# Designing a minibinder for the odorant-binding protein A5-like protein of Polyphaga

Target sequence: MNTTDVVDAVDTAPSAKITITYPGGRTVEFGKELKPEEVKDEPQVCWDAAPDKYYTLLMFDPDAPSRMEPKIADVKHWLVVNIQGCEVKTGEVIAEYMGSGAPQGTGLHRYIFLVFEQKGKMQFKEPKSGKLDKEHRISWSMRKFRRENELGEAYAGNYFVAQWSPFVDEWRKQWEMAANSRGN

Starting binder sequence: DPMDDADFDYLLFFAPGDALLLPIPKELDFSTPRDFVDEKLGGLSDEELTAKELFRALAEFMSFRAAGLVSEEDFEEFKRAFKEYIRRFRKQ

Modelled complex:
């Protein structure tokens, strides 16, 4: 991972890479641009995991609403804890996967993935964020989370960049349609 | 101002989900959208006016919208009033 591009967000760039493949075959390649529509659904992820170890997988955006003025950052996009080996489905989902919703006119946002090796199976006090309860995703601190849970330096990492596309507006309308169907 | 729009759009991307967790309102509890915004945010100091307070106010207004109680004209008035608080938040 290029330390110059992410050191402001992660402090120490990990030496190992997370292999990340989105539906449709798109892969994450250290800072390569992907479109919001290409990352809307949860990817497959893998790292050089020991089968008897527990891991935390995190995806966050430090650039909300923009990299130049990130007053709403960090934004928590995915958080799975107590993953055994690299089988993400074995973990406890704290924040369900959420793709890029970068606003128009804010330029490129970084979407950073980190994997931490846990000391063992742990209890996490982080509030859950499902598909509906997103208040705990904004103005979040990856550094505070890491420190409070004693997660040490990241074991592996990767990132992509993305910016607004018309898909972002279409996706917002889908959420609004879901809200309206409840009110009926 | 494009950054006012960006902050609003970012919060709006998230808020409809949280609005669904609120009780479904049966009637408005405010006279105008500006009155709503000023009641929720106007008493906050600069230190108290955080992204989370902005988000909560937006999510609550969206619950009225999801219930069909506010018009598109009302939503536009809400956006104008709300962006005044976004500008104040950003200056911090």
């Amino acid at each position: 991972m290029n330390t110059t591009d992410v050191v402001d967000a992660v402090d120490t760039a990990p030496s190992a890479k997370i292999t990340i493949t989105y539906p449709g075959g798109r892969t994450v390649e250290f800072g390569k641009e992907l479109k919001p529509e290409e990352v809307k659904d949860e990817p497959q992820v893998c790292w050089d995991a020991a089968p008897d170890k527990y891991y935390t997988l995190l995806m966050f955006d430090p650039d909300a609403p923009s990299r130049m003025e990130p007053k709403i950052a960090d934004v928590k996009h995915w958080l799975v804890v107590n993953i055994q080996g690299c089988e993400v489905k074995t973990g406890e989902v704290i924040a369900e996967y959420m793709g890029s919703g970068a606003p128009q006119g804010t330029g490129l946002h970084r979407y950073i993935f980190l994997v931490f090796e846990q000391k063992g199976k742990m209890q996490f006090k982080e509030p859950k964020s499902g598909k509906l309860d997103k208040e705990h995703r904004i103005s979040w601190s990856m550094r505070k989370f890491r420190r409070e849970n004693e997660l040490g330096e990241a074991y592996a990492g990767n990132y992509f960049v993305a910016q607004w596309s018309p898909f972002v507006d279409e996706w917002r309308k889908q959420w609004e349609m879901a809200a309206n169907s409840r009110g009926n | 101002d494009p950054m006012d729009d960006a902050d609003f759009d970012y919060l709006l991307f998230f808020a409809p989900g949280d609005a669904l967790l609120l009780p479904i309102p049966k009637e408005l509890d405010f006279s105008t959208p500006r009155d709503f915004v000023d009641e929720k945010l106007g008493g906050l100091s600069d230190e108290e006016l955080t992204a989370k307070e902005l988000f909560r106010a937006l999510a609550e207004f969206m619950s009225f919208r999801a219930a069909g109680l506010v018009s598109e004209e009302d939503f536009e008035e809400f956006k104008r009033a709300f962006k005044e608080y976004i500008r104040r938040f950003r200056k911090q």

Every structure and binding outcome here comes from a computed prediction of the interface, not from measurement.

## Round 1

The binder's Met3 only grazes target Pro65, Ser66 and Glu69. Is complex formation favoured or disfavoured by M3Q?

Prediction: Neither; formation is essentially unaffected. Gln3 merely brushes target Pro65 and Glu69, probably too lightly to matter. The starting sequence remains the working design.

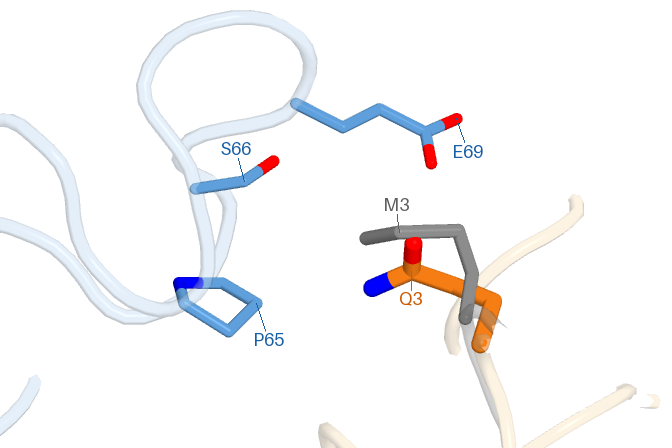
M3Q beside target Pro65, Ser66 and Glu69, with the old side chain gray, the new one orange and target residues blue. Each close-up shows one of several predicted models, with close polar atoms joined by dashes; the discussion ignores those that don't recur across predictions.

## Round 2

Binder Phe13 rests against target Gly101, Val168 and Trp171. Binder Lys52 skims target Glu135, with which binder Arg56 forms a salt bridge. Does F13I+K52R+R56K compromise binding?

Prediction: Yes, binding is compromised. Ile13 retains only target Trp171, Arg52 makes little contact, and Lys56 loses the salt bridge. Reduced packing or the lost charge pair could be responsible.

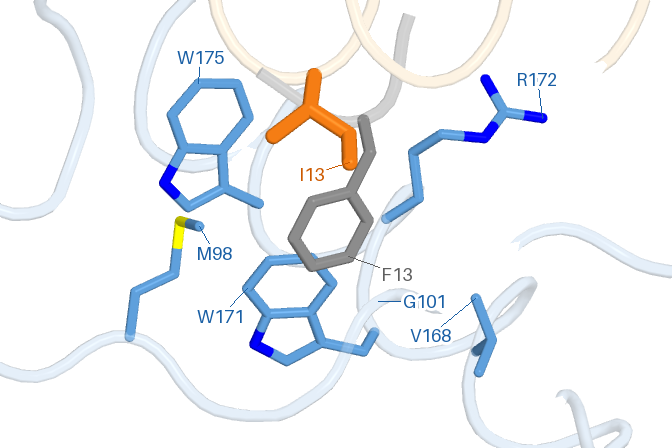
F13I among target Gly101, Val168 and Trp171.

## Round 3

Binder Phe13 meets target Gly101, Val168 and Trp171, binder Phe14 meets target Met98, Lys134 and Ile138, and binder Arg65 pairs with target Glu176. How would affinity compare in a version carrying F13S+F14Y+R65Y?

Prediction: Lower affinity than the working design. Ser13 hardly reaches the target, Tyr14 loses target Ile138, and Tyr65 trades the salt bridge for contact with target Trp175. Serine may be too small and polar for its hydrophobic patch, although its effect is not isolated.

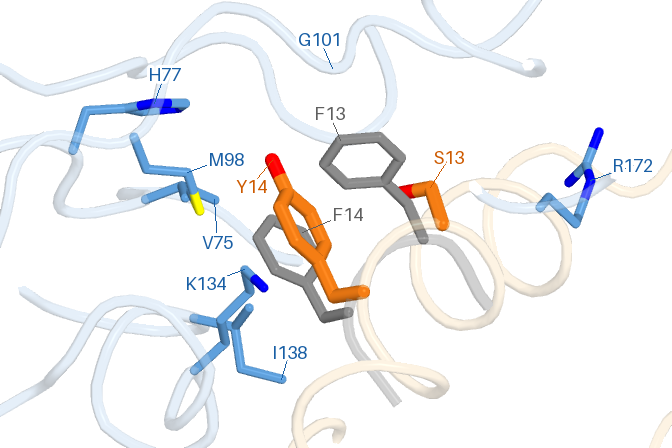
F14Y and F13S near target Met98, Gly101, Lys134 and Ile138.

## Round 4

Binder Tyr10 hydrogen-bonds to target Asp61 and lies against Ala64, Val75 and Pro103. The backbone of binder Leu22 bonds to target Arg182, while binder Phe55 covers target Lys134, Glu135 and Ile138. Is binding enhanced by Y10W+L22A+F55I?

Prediction: No, greatly diminished. The binder cannot be placed reliably, so contacts offer no explanation. Tryptophan might crowd its site, or isoleucine might cover too little surface.

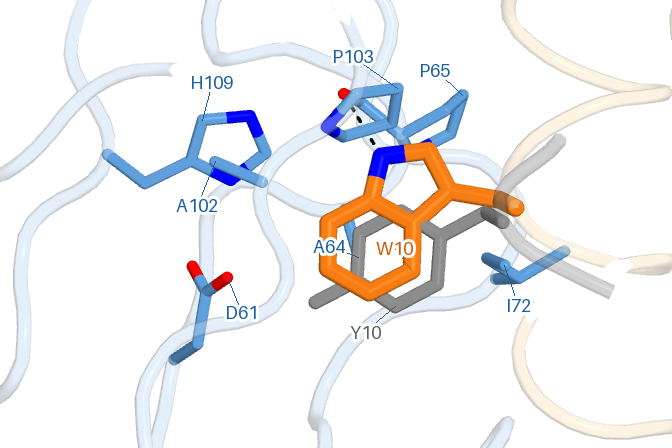
Y10W with target Asp61, Ala64 and Pro103.

## Round 5

Binder Lys52 lightly touches target Glu135, Ile138 and Ser139. What does K52R alone do to complex formation?

Prediction: Formation stays about the same. Arg52 hydrogen-bonds to the target backbone at Glu135 and Ile138, but binder Arg65 loses its salt bridge to target Glu176. The changes may offset each other, and the substitution is not kept.

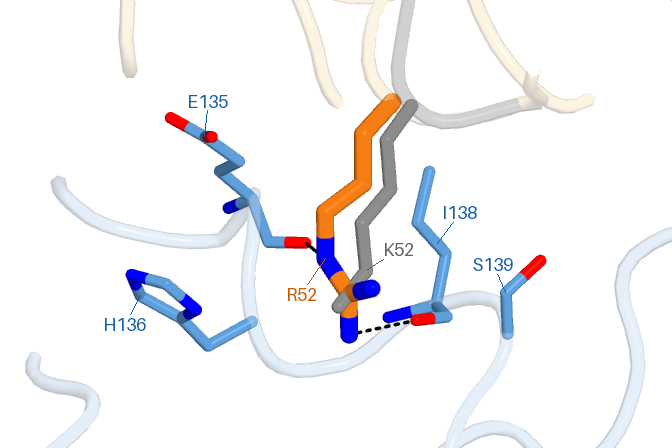
K52R beside target Glu135, Ile138 and Ser139.

## Round 6

Pro16, in the binder's first helix, leans on target Trp175. Is complex formation favoured or disfavoured by P16V?

Prediction: Favoured, and P16V enters the working design. Val16 touches the same tryptophan and some contacts elsewhere disappear, so contacts do not explain the gain. Valine has the backbone amide hydrogen that proline lacks, which may steady the helix.

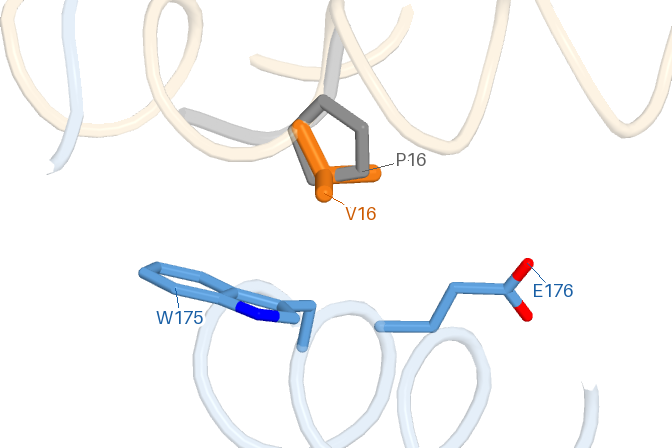
P16V next to target Trp175 and Glu176.

## Round 7

Binder Met3 has no stable contact, and Lys52 only skirts the target around Glu135. Binder Asp18 bonds to the target backbone at Leu132, Lys134 and Glu135, close to that glutamate's negative charge. Does M3Q+D18S+K52R compromise binding?

Prediction: It doesn't; it strengthens it, and all three substitutions are carried forward. Ser18 bonds to the target backbone at Leu132 and Lys134, Arg52 does so at Glu135 and Ile138, and Gln3 grazes target Glu69. M3Q and K52R each changed little earlier, so relief of charge repulsion by D18S is a plausible cause, though a joint effect remains possible.

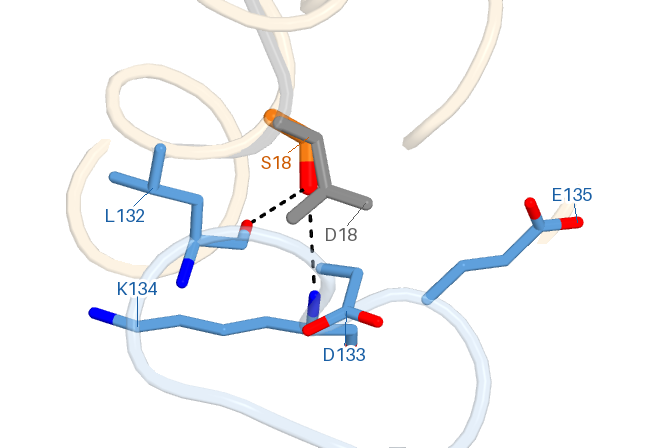
D18S alongside target Leu132, Asp133, Lys134 and Glu135.

## Round 8

Binder Leu20 contacts target Leu132, Ala179 and Arg182. Nearby, binder Leu21 covers target Leu132 and Asp133, and binder Ile24 meets target Arg182. How would affinity compare with L20Q+L21D+I24E in place?

Prediction: Far lower than the working design. Gln20 keeps only target Ala179, Asp21 shifts to target Lys131, and Glu24 finds no lasting partner. Backbone bonds from binder positions 20 and 22 to target Arg182 vanish. This patch appears to need nonpolar side chains.

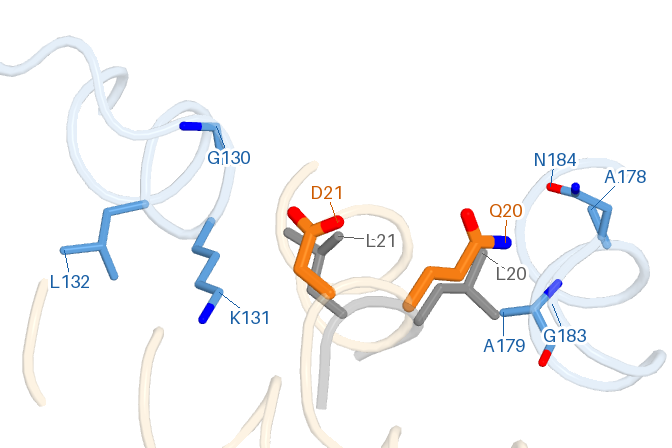
L20Q and L21D near target Lys131, Leu132 and Ala179.

## Round 9

Binder Tyr10 now sits against target Ala64, Pro65 and Pro103, and binder Leu21 against target Leu132 and Asp133. Binder Arg90 brushes target Glu69 and Lys71. Is binding enhanced by Y10M+L21E+R90W?

Prediction: No, sharply diminished. Met10 and Trp90 both gain contacts, but Glu21 loses target Asp133, binder Leu20 leaves target Leu132, and binder Leu22 releases target Arg182. An acid at position 21 is again a suspect, perhaps repelled by Asp133, though the other substitutions may contribute.

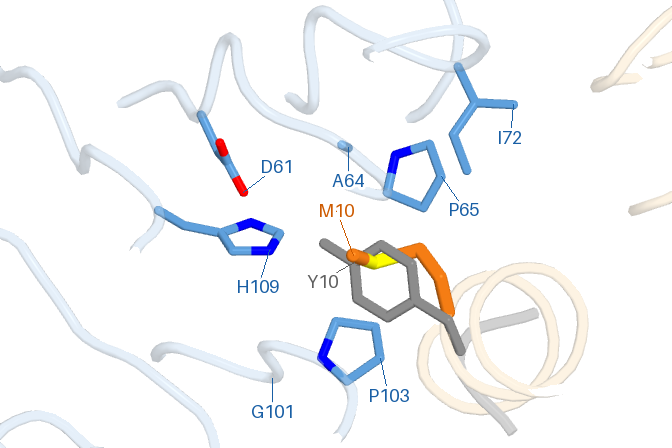
Y10M among target Ala64, Pro65, Ile72 and Pro103.

## Round 10

Binder Leu11 touches target Ile72, binder Phe13 meets target Gly101, Trp171 and Arg172, and binder Leu20 spans target Leu132, Ala179 and Arg182. What does L11K+F13M+L20D do to complex formation?

Prediction: Formation is strongly disfavoured. No dependable bound arrangement emerges, leaving no contacts to inspect. One possibility is the cost of stripping water from charges placed where leucines were.

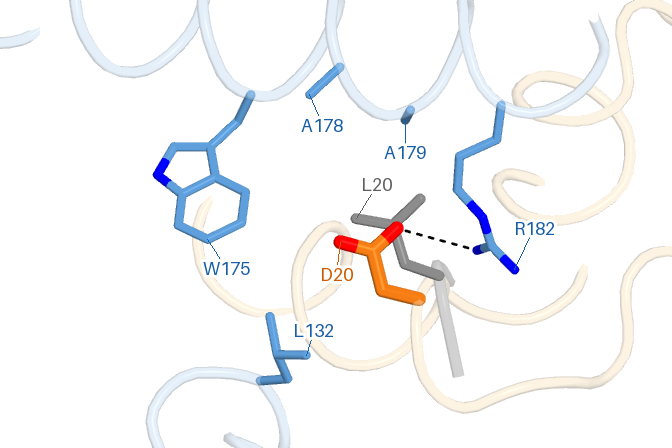
L20D with target Leu132, Ala179 and Arg182.

## Round 11

Binder Asp9 and Leu12 both contact target Arg172, the aspartate through a salt bridge. Binder Arg52 bonds to the target backbone at Glu135 and Ile138. Is complex formation favoured or disfavoured by D9L+L12F+R52E?

Prediction: Heavily disfavoured. Phe12 reaches target Arg172 and Glu176, but Leu9 cannot form the salt bridge and Glu52 disengages. Glutamate cannot donate arginine's hydrogen bonds and may be repelled by target Glu135, which could explain part of the drop.

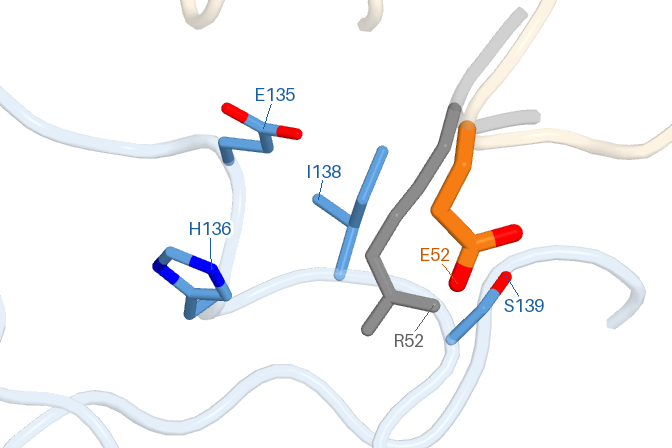
R52E near target Glu135, His136 and Ile138.

## Round 12

Binder Tyr10 lies on target Ala64, Pro65 and Pro103, and binder Leu11 on target Ile72. Binder Ala66 touches target Ala179 and shares a backbone hydrogen bond with Gly183. Does Y10F+L11I+A66L compromise binding?

Prediction: Yes, binding is weakened. Phe10 adds target Ile72 and Val75, Ile11 keeps its partner, and Leu66 adds target Glu176. However, the Gly183 bond goes, as do bonds from binder Ala19 and Leu22 to target Arg182. The bulkier Leu66 may disturb that region.

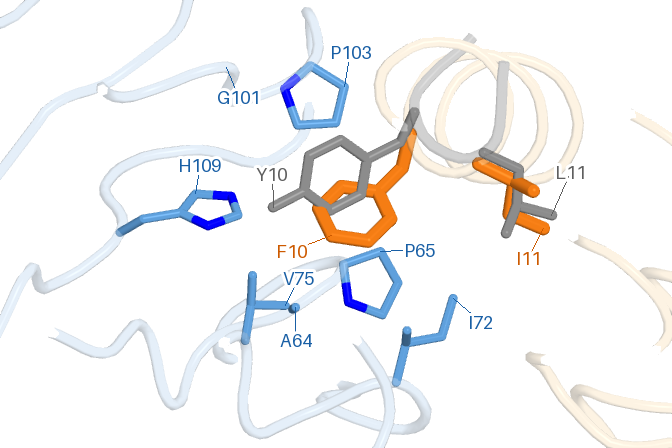
Y10F and L11I beside target Pro65, Ile72, Val75 and Pro103.

## Round 13

Binder Asp7 grazes target Pro65, binder Phe14 contacts target Val75, Met98, Lys134 and Ile138, and binder Ile24 meets target Arg182. How would affinity compare in a version carrying D7I+F14L+I24P?

Prediction: Higher affinity, and this becomes the working design. Ile7 and binder Ala6 settle onto target Pro65, while binder Gln3 hydrogen-bonds to target Ser66. Leu14 retains target Met98 and Lys134, and Pro24 retains target Arg182. Better nonpolar coverage of Pro65 or a stiffer binder loop could help, but no single substitution can take the credit.

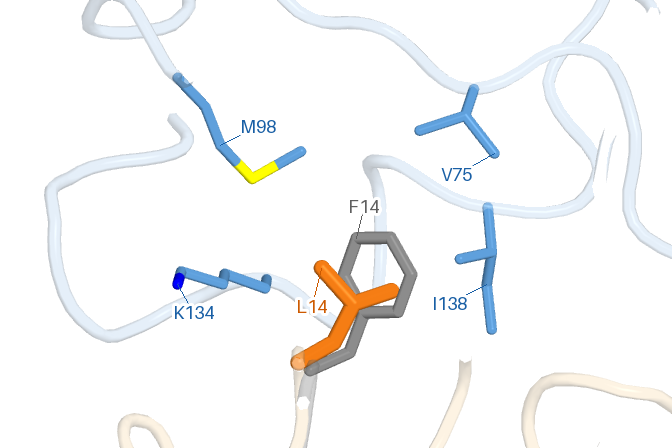
F14L among target Val75, Met98, Lys134 and Ile138.

## Round 14

Binder Leu11 now only skims target Ile72 and Ile138. Binder Arg56 pairs with target Glu135, and binder Ala66 touches target Ala179. Is binding enhanced by L11F+R56A+A66E?

Prediction: No, diminished. Phe11 rests on target Ile72 and Glu66 keeps target Ala179, but Ala56 loses contact altogether. As in round 2, the decline accompanies loss of the Glu135 salt bridge, which suggests that the pair matters without isolating it.

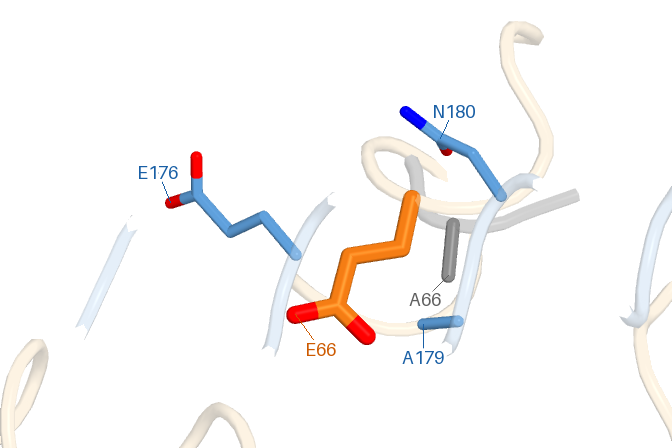
A66E near target Glu176, Ala179 and Asn180.

## Round 15

Binder Phe13 lies against target Gly101, Val168 and Trp171. What does F13M alone do to complex formation?

Prediction: Formation is essentially unaffected, and Phe13 stays. Met13 contacts target Trp171 and Arg172, so a flexible hydrophobic chain can apparently replace the ring. This also points toward L11K or L20D as the trouble in round 10.

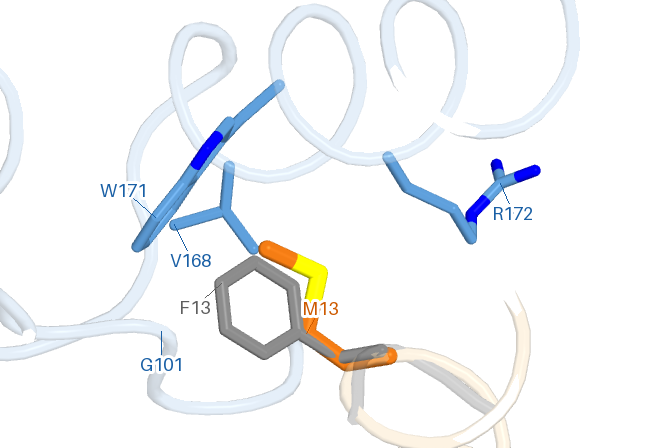
F13M beside target Gly101, Val168, Trp171 and Arg172.

## Round 16

Binder Ala6 touches target Pro65, binder Phe13 still meets target Gly101, Val168 and Trp171, and binder Gly17 scarcely reaches target Leu132 and Trp175. Is complex formation favoured or disfavoured by A6I+F13I+G17A?

Prediction: Neither, and the working design is unchanged. Ile6 adds target Thr106, Ile13 holds target Val168 and Trp171, and Ala17 fits against target Leu132 and Trp175. Losses, including binder Gln3's bond to target Ser66, may cancel the gains. Isoleucine evidently can serve at position 13 in this setting.

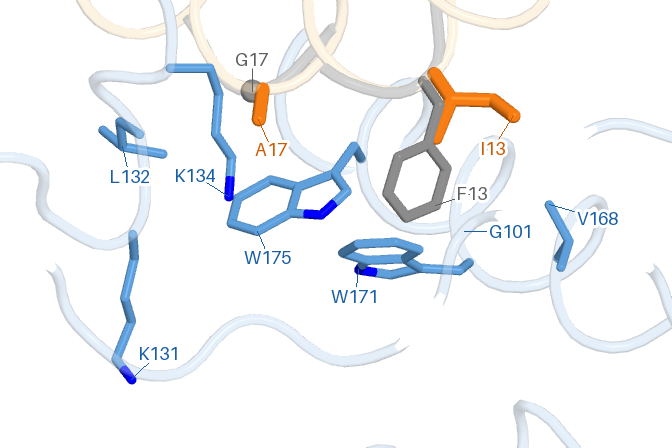
F13I and G17A near target Leu132, Val168, Trp171 and Trp175.

## Round 17

Phe55, in the binder's third helix, covers target Lys134, Glu135 and Ile138. Does F55Y compromise binding?

Prediction: No, binding is about the same, and Phe55 stays. Tyr55 preserves the packing and hydrogen-bonds to the backbone of target Lys134, while binder Ser18 loses its bond to that residue. The exchange is probably even.

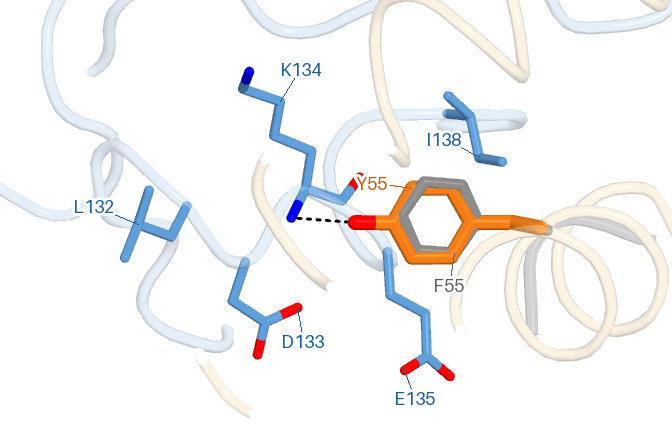
F55Y against target Lys134, Glu135 and Ile138.

## What this target wants from a binder

The best design carries M3Q+D7I+F14L+P16V+D18S+I24P+K52R. It is predicted to bind far better than the start, with a confidently modelled interface.

Final binder sequence: DPQDDAIFDYLLFLAVGSALLLPPPKELDFSTPRDFVDEKLGGLSDEELTARELFRALAEFMSFRAAGLVSEEDFEEFKRAFKEYIRRFRKQ

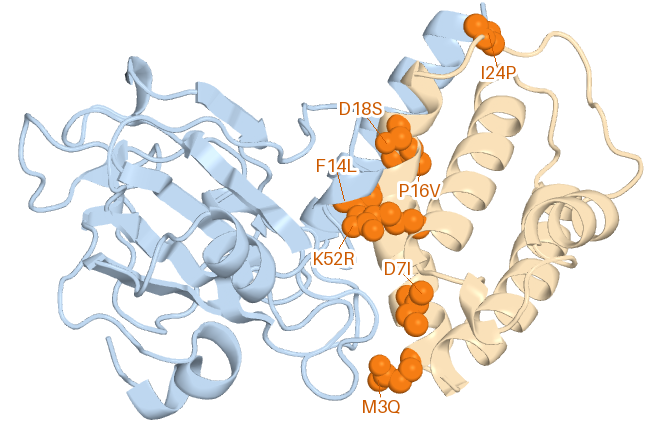
The final complex, with the target pale blue, the binder pale orange and side chains that differ from the start as orange spheres.

The predictions favour a largely hydrophobic face on the binder's first helix. Ile7 and Tyr10 cover the target's Pro65 region, Leu14 meets target Met98, and position 16 does better with valine than proline against target Trp175. Position 13, beside target Trp171, accepts phenylalanine, methionine and, in one combination, isoleucine. Leucines at binder positions 20 and 21 cover target Leu132, while the nearby binder backbone bonds to target Arg182.

Around target Glu135, the favoured binder has a neutral hydrogen-bonding serine at 18, arginines at 52 and 56, and an aromatic ring at 55.

The predictions argue against acids at binder positions 20, 21 and 52, against giving up Arg56, and against enlarging Ala66. Every variant that replaces Tyr10 also fares worse. These warnings all come from combined substitutions, so blame at any single position remains an inference.